The target is the Mos1 transposase HTH domain-containing protein from Trichuris suis.

Target sequence: MENRVDVRFQQRAVIKFLFHEGVSSDEIHRRLLEVYKDDALSYPRVKFWIAEFRRGRESICDEPRSGRPIEAASNENVAAMNKMVLENRRIAIAEIMARTKLSCGTVESILRDHLRL

Starting binder sequence: SPASSPAAQRFVAIARPAKDRNLRQLRRLAGPDDGDRIAFFLQLYEEVMSATNEEVEKRLTEFLEVFEDVLEVLEAKRAQ

Predicted starting complex, target first:
Amino acid sequence: MENRVDVRFQQRAVIKFLFHEGVSSDEIHRRLLEVYKDDALSYPRVKFWIAEFRRGRESICDEPRSGRPIEAASNENVAAMNKMVLENRRIAIAEIMARTKLSCGTVESILRDHLRL
Amino acid sequence: SPASSPAAQRFVAIARPAKDRNLRQLRRLAGPDDGDRIAFFLQLYEEVMSATNEEVEKRLTEFLEVFEDVLEVLEAKRAQ
């Protein structure tokens, strides 16, 4: 099992390279999908990092001086979440929302009510 | 189904304060040159609000993923 944090940073490097070669965002994303399959960054993430590199960002990964650890997205945690998604879609949604703090309880409740229309 | 259903109205009423909470977090970290990053975050929020029932989960997941990326960038800038 690959380290999904490393795969994410690999894709940022690919985005940087292809962006500087003049490849469009749609084509960059298409190439990532072909190579990375289910591990490919979503299109909005690709567009975000293209915009970062367009602004002159040189770094592929950020130096950890902040209080926000990346370890919550460790390879082990990502693999456990992927298994939960395959076996129980509602639990996986709750896990994604819980990781972000922002919308765990509130958005989870809204989505549950919305799907029950 | 109508876009103004009671369920859709409840979703908007709850989601907007949550988005405003995220936006306040980003703005506390943001400097004068981070306007485009905040604008991109807000654009993705609007895509969640306009999503169909079939797409809303996907759009929400993408929004939350990008929020994490924006936070990572802003936090790294502040640590320098």

All structures and binding effects described here were predicted by computation, and none was measured.

The first design combined A8G, I14E and E55Q, and predicted binding improved. None of these binder positions touched the target steadily before or after, so their contacts did not explain the gain. The binder shifted, bringing its R37 against target R55 and taking its L71 away from target R68. This design became the current lead, with all three substitutions carried forward.

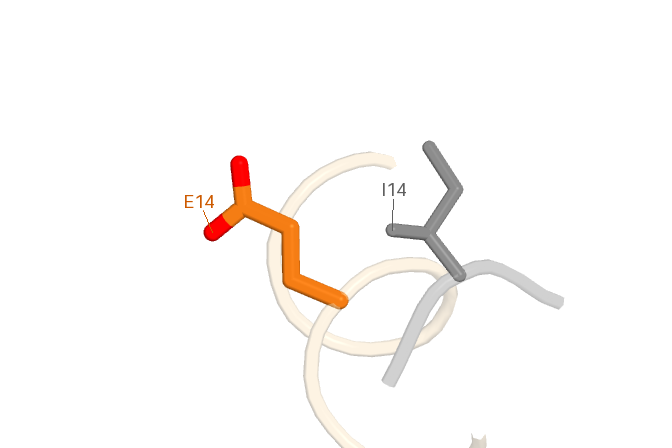
I14E, with the old binder overlaid on the new pose and no target residue near enough to draw; close-ups show old side chains in gray, new ones in orange and target residues in blue. Here and below, any dashes link polar atoms that lie close in one sampled model; the text counts only contacts that most of the models share.

E72Y was predicted to weaken binding greatly. In the current lead, E72 on binder helix 3 formed a salt bridge with target R12 while lying against the like-charged target D62. The variant could not be placed reliably on the target. Tyrosine is neutral and bulky, so the lost charge pairing or the added size probably outweighed any relief from repulsion.

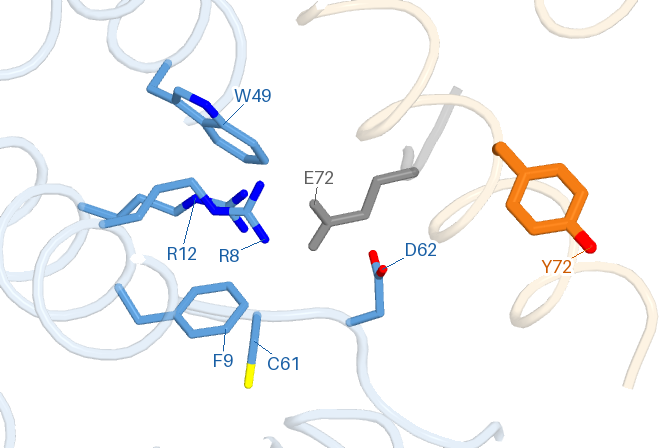
E72Y overlaid on the lead's pose, near target R8, F9, R12, W49, C61 and D62.

Pairing D69L with E72Y also gave a much weaker predicted binder, with no dependable placement. Binder D69 had formed salt bridges with target R12 and R45, rested against F48 and W49, and hydrogen-bonded to W49. Leucine could offer nonpolar contact but none of those polar bonds. Since E72Y was damaging alone, the separate cost of D69L remained unknown.

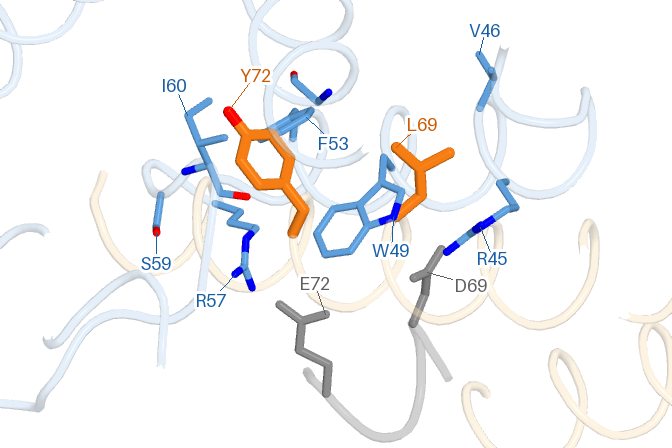
D69L and E72Y overlaid on the lead's pose, with target residues including R12, R45 and W49.

With E65Y and V66Q, the modelled interface deteriorated sharply. Binder E65 had lain against target R45, and V66 against P44 and R45. The substitutions removed a negative charge beside an arginine and made a compact nonpolar side chain longer and polar. Either could explain why no convincing complex emerged.

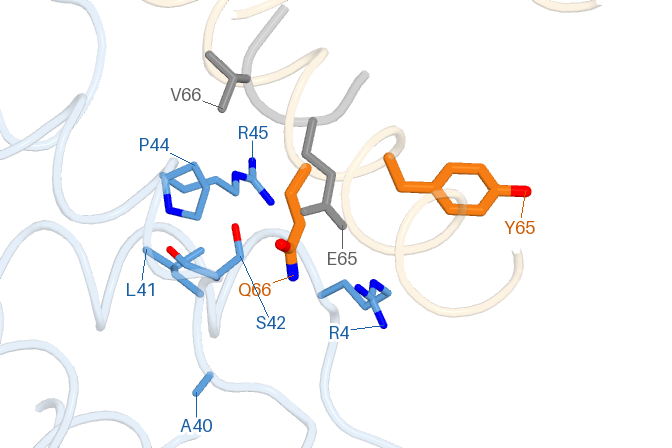
E65Y and V66Q overlaid on the lead's pose, with target residues including S42, P44 and R45.

A design carrying R37P and E65D was expected to be a far weaker binder. R37, on binder helix 2, had made a salt bridge with target E52 and leaned on R55 despite their like charges. Proline removes that charge and tends to disrupt helices, while aspartate at 65 keeps its charge but has less reach toward target R45. The binding position became uncertain, and neither substitution could be singled out.

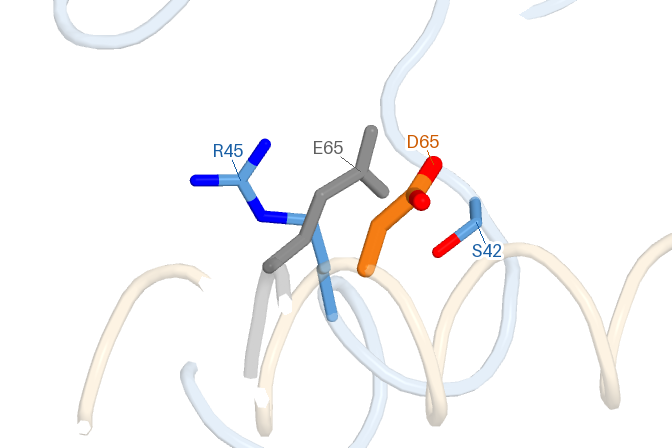
E65D overlaid on the lead's pose, beside target S42 and R45.

E62R together with A76L strongly reduced predicted binding, leaving no trustworthy pose. Binder E62 had rested on target S42 and P44, and binder A76 on target D62. Arginine may have been unwelcome on a surface already rich in positive charge, or leucine may have needed more room than alanine.

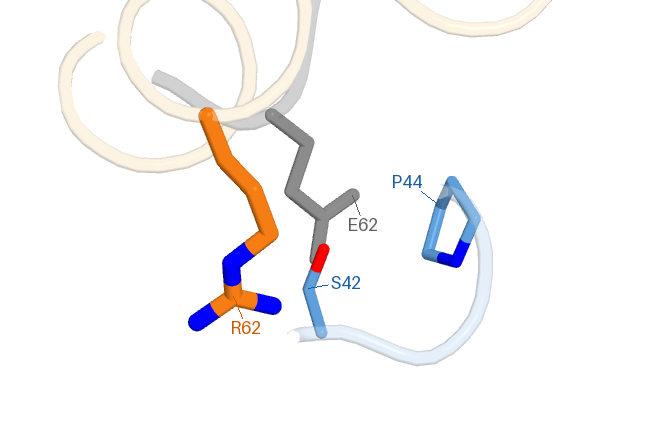
E62R overlaid on the lead's pose, beside target S42 and P44.

The combination of E62Q, E65N and E72R was predicted to bind much more weakly. It neutralized the binder's acids at target S42, P44 and R45, and reversed the charge that had paired with target R12. Although R72 might in principle have paired with target D62, the model found no reliable arrangement. Poorer charge complementarity along helix 3 was a plausible cause.

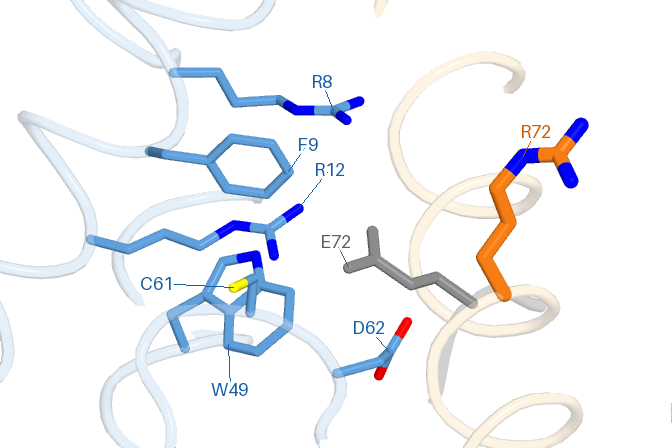
E72R overlaid on the lead's pose, near target R8, F9, R12, W49, C61 and D62.

F40L, V66A and E72M together were predicted to weaken binding severely. Binder F40 had covered target K47 and F48, and V66 had met P44 and R45. Both became smaller, while methionine could not replace the salt bridge from E72 to target R12. Losses of packing and charge pairing may both have contributed to the lack of a well-defined complex.

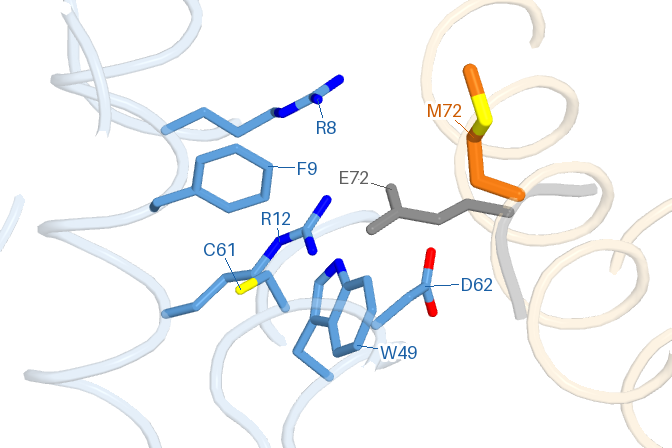
E72M overlaid on the lead's pose, near target R8, F9, R12, W49, C61 and D62.

The single substitution N53D improved predicted binding. Neither asparagine nor aspartate at this helix 3 position made a lasting target contact, although the binder's pose shifted. The added negative charge may have favored the positively charged target surface from a distance, or stabilized the binder's helix, but the contacts offered no explanation. N53D was kept in the current lead.

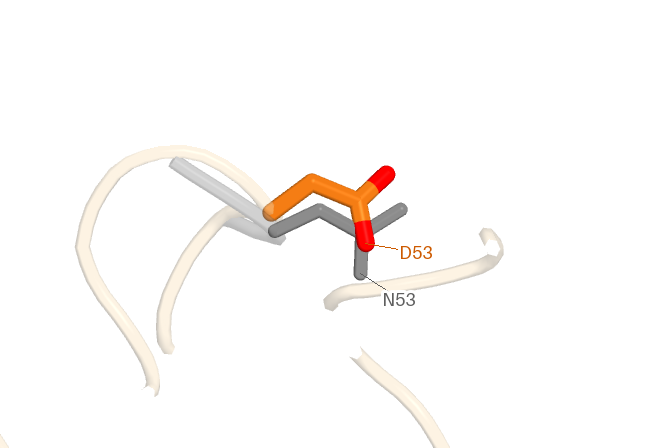
N53D, with the old binder overlaid on the new pose and no target residue near enough to draw.

When R37L was combined with E72P, the modelled interface deteriorated greatly. Binder L37 settled against target F48 in place of the arginine's salt bridge to E52. Binder P72 only grazed target E63, and the salt bridge to R12 was gone. Elsewhere, binder F40 moved from target K47 and F48 to P44, A76 gained contact with target E63, and E65 lost a hydrogen bond to target S42. The new packing apparently could not compensate for the lost polar bonds and a proline within helix 3.

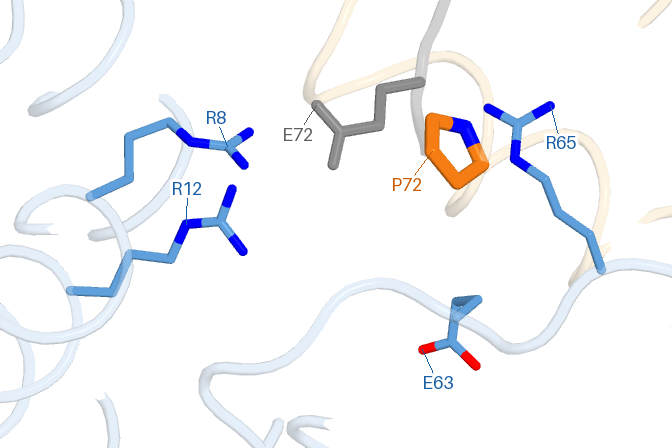
E72P with target R8, R12, E63 and R65.

Predicted binding fell steeply with E65P and E68K, and the binder's placement became unreliable. Binder E65 had hydrogen-bonded to target S42 and lain against R45, whereas E68 had no regular contact. Proline would remove that side-chain bond and could distort helix 3, and lysine would add positive charge to a binder facing a basic surface.

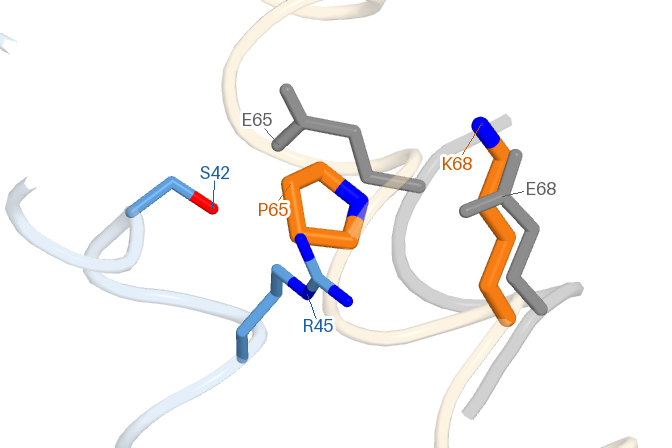
E65P and E68K overlaid on the lead's pose, with target S42 and R45.

P32A with F67P was expected to give a much weaker binder. Neither P32, in a binder loop, nor F67, in helix 3, had consistently touched the target, yet no credible pose was found. The likelier explanation lay in the fold: proline lacks the backbone hydrogen that a helix needs, and position 67 sat between the interface residues V66 and D69.

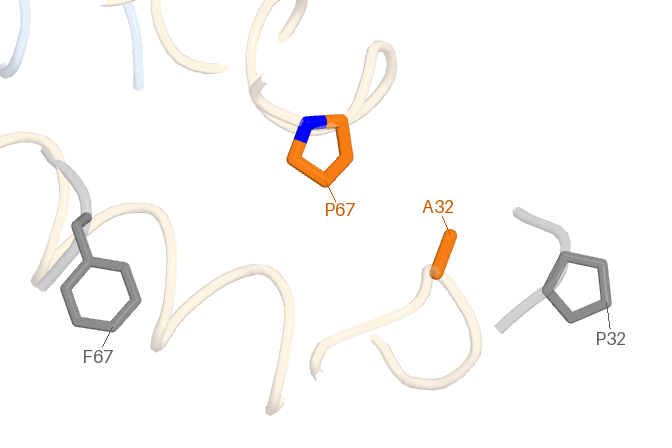
P32A and F67P overlaid on the lead's pose, with no target residue near enough to draw.

A3S, R37L and L44E jointly caused a large reduction in predicted binding, with no settled pose. Binder A3 lay in a loop without steady target contact. R37L again removed the partner of target E52, and L44E put a charge where leucine had rested on the nonpolar ring of target P44. The helix 2 substitutions were the more plausible causes, though neither was isolated.

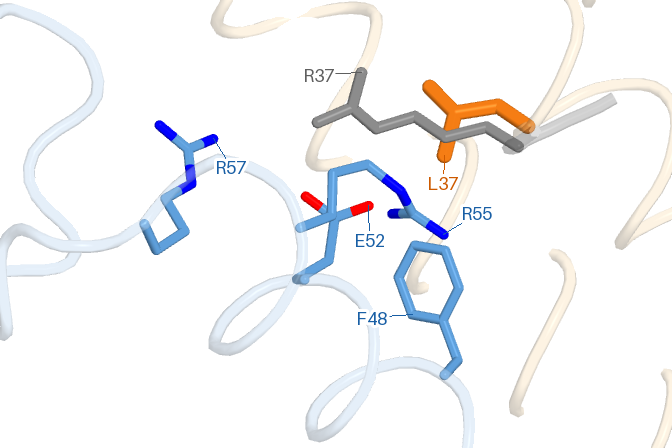
R37L overlaid on the lead's pose, near target F48, E52, R55 and R57.

R37K alone was predicted to bind far more weakly. Lysine kept the salt bridge with target E52 and remained near the like-charged R55, but it no longer packed against R55, and the binder adopted a different pose. Positive charge thus seemed insufficient here. Arginine's flat guanidinium group can stack against another arginine while pairing with an acid, which may explain the preference.

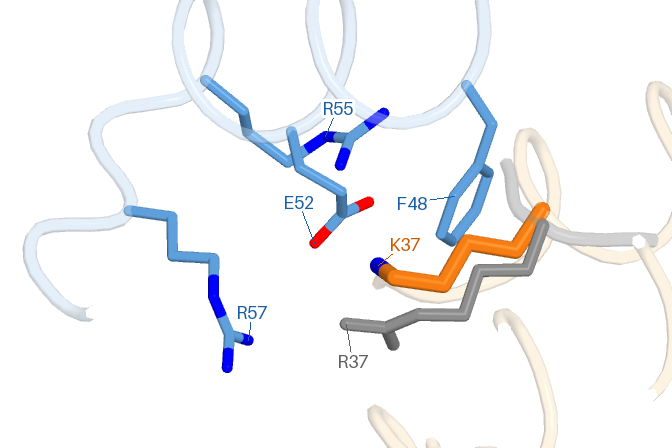
R37K with target F48, E52, R55 and R57.

R16E and L44Q were predicted to strengthen binding. Position 16, on binder helix 1, made no persistent target contact in either form. Binder Q44 only brushed target P44, where leucine had packed, and V66 lost its contact with target R45. These losses did not account for the gain, which might have come from the binder's more negative overall charge. Both substitutions entered the current lead.

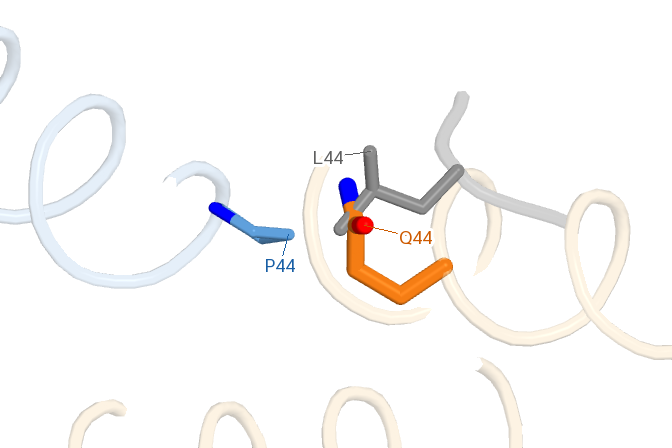
L44Q beside target P44.

V70T left predicted binding essentially unchanged. Threonine, branched like valine and similar in size, kept the contact with target F48, while binder A76 lost touch with target D62. Shape may have mattered more here than a purely nonpolar side chain. The current lead retained V70.

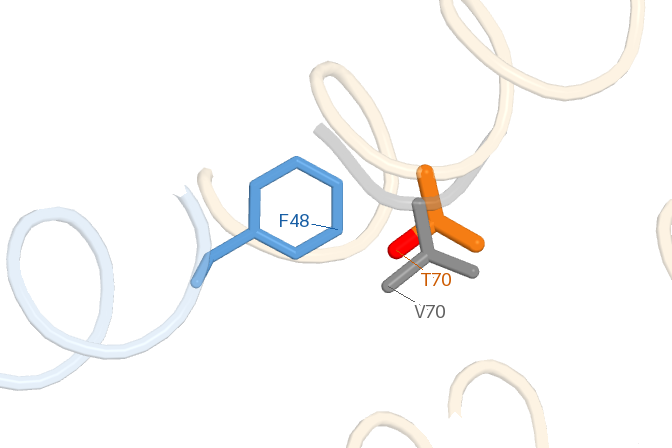
V70T beside target F48.

With R37E and E62A, predicted binding was greatly reduced and the complex became uncertain. Glutamate at binder position 37 would face the like-charged target E52 instead of pairing with it, and the nearby target R55 apparently offered no adequate alternative. Alanine at 62 also removed most of the side chain that had met target S42 and P44.

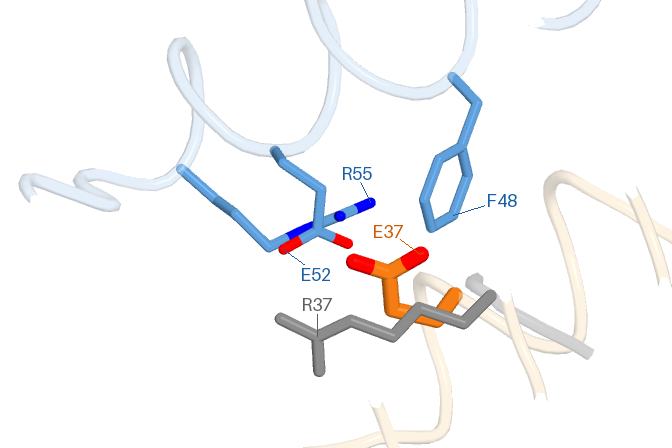
R37E overlaid on the lead's pose, near target F48, E52 and R55.

A design with D36W, E62S and E65Q was expected to bind much more weakly and could not be positioned with confidence. Binder D36 had only skimmed target R55, but E62 had rested on S42 and P44, and E65 had hydrogen-bonded to S42 and contacted R45. Removing these acids, or introducing a bulky tryptophan, may have spoiled the fit.

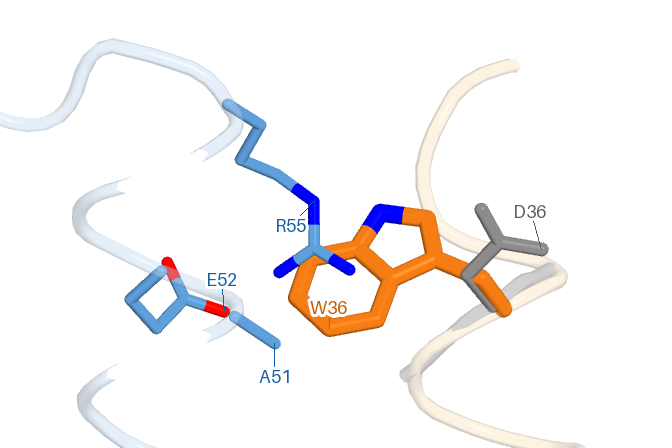
D36W overlaid on the lead's pose, near target A51, E52 and R55.

The best design overall carried A8G, I14E, R16E, L44Q, N53D and E55Q. It was predicted to bind far more tightly than the starting binder, with a confidently modelled interface.

Final binder sequence: SPASSPAGQRFVAEAEPAKDRNLRQLRRLAGPDDGDRIAFFLQQYEEVMSATDEQVEKRLTEFLEVFEDVLEVLEAKRAQ

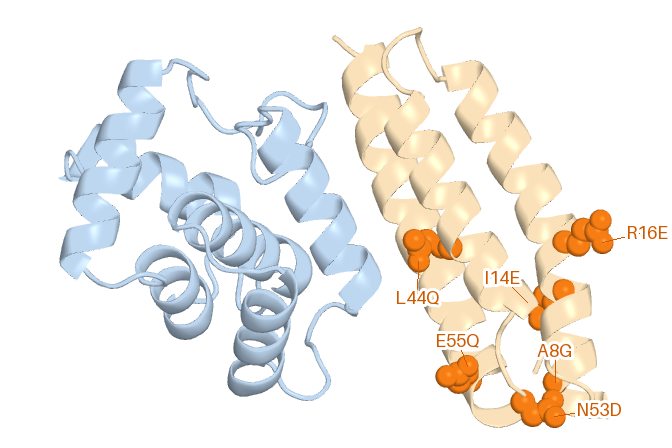
The whole final complex, with the target in pale blue, the binder in pale orange and side chains that differ from the start as orange spheres.

The predictions favored a binder whose helices 2 and 3 combined nonpolar packing with precisely placed charges. The clearest preferences, supported by single substitutions, were arginine at 37, meeting target E52 and R55, and glutamate at 72, pairing with target R12. In the final model, binder D69 paired with target R45 and hydrogen-bonded to W49, while E62 and E65 met the stretch containing target S42, P44 and R45. Acids appeared suitable at these three positions, although they were only changed alongside other residues.

The modelled packing came from an aromatic F40 over target P44, K47 and F48, with compact side chains from helix 3: V66 on target P44, V70 on F48, V73 on F48, W49 and E52, and A76 on D62. Threonine was tolerated at 70, and glutamine at 44 alongside R16E. The predictions argued against prolines within these helices, stripping acids from helix 3, and replacing R37 even with lysine. They favored preserving this contact surface while varying positions at its edge or away from it, where the gains arose and coincided overall with a more negative binder.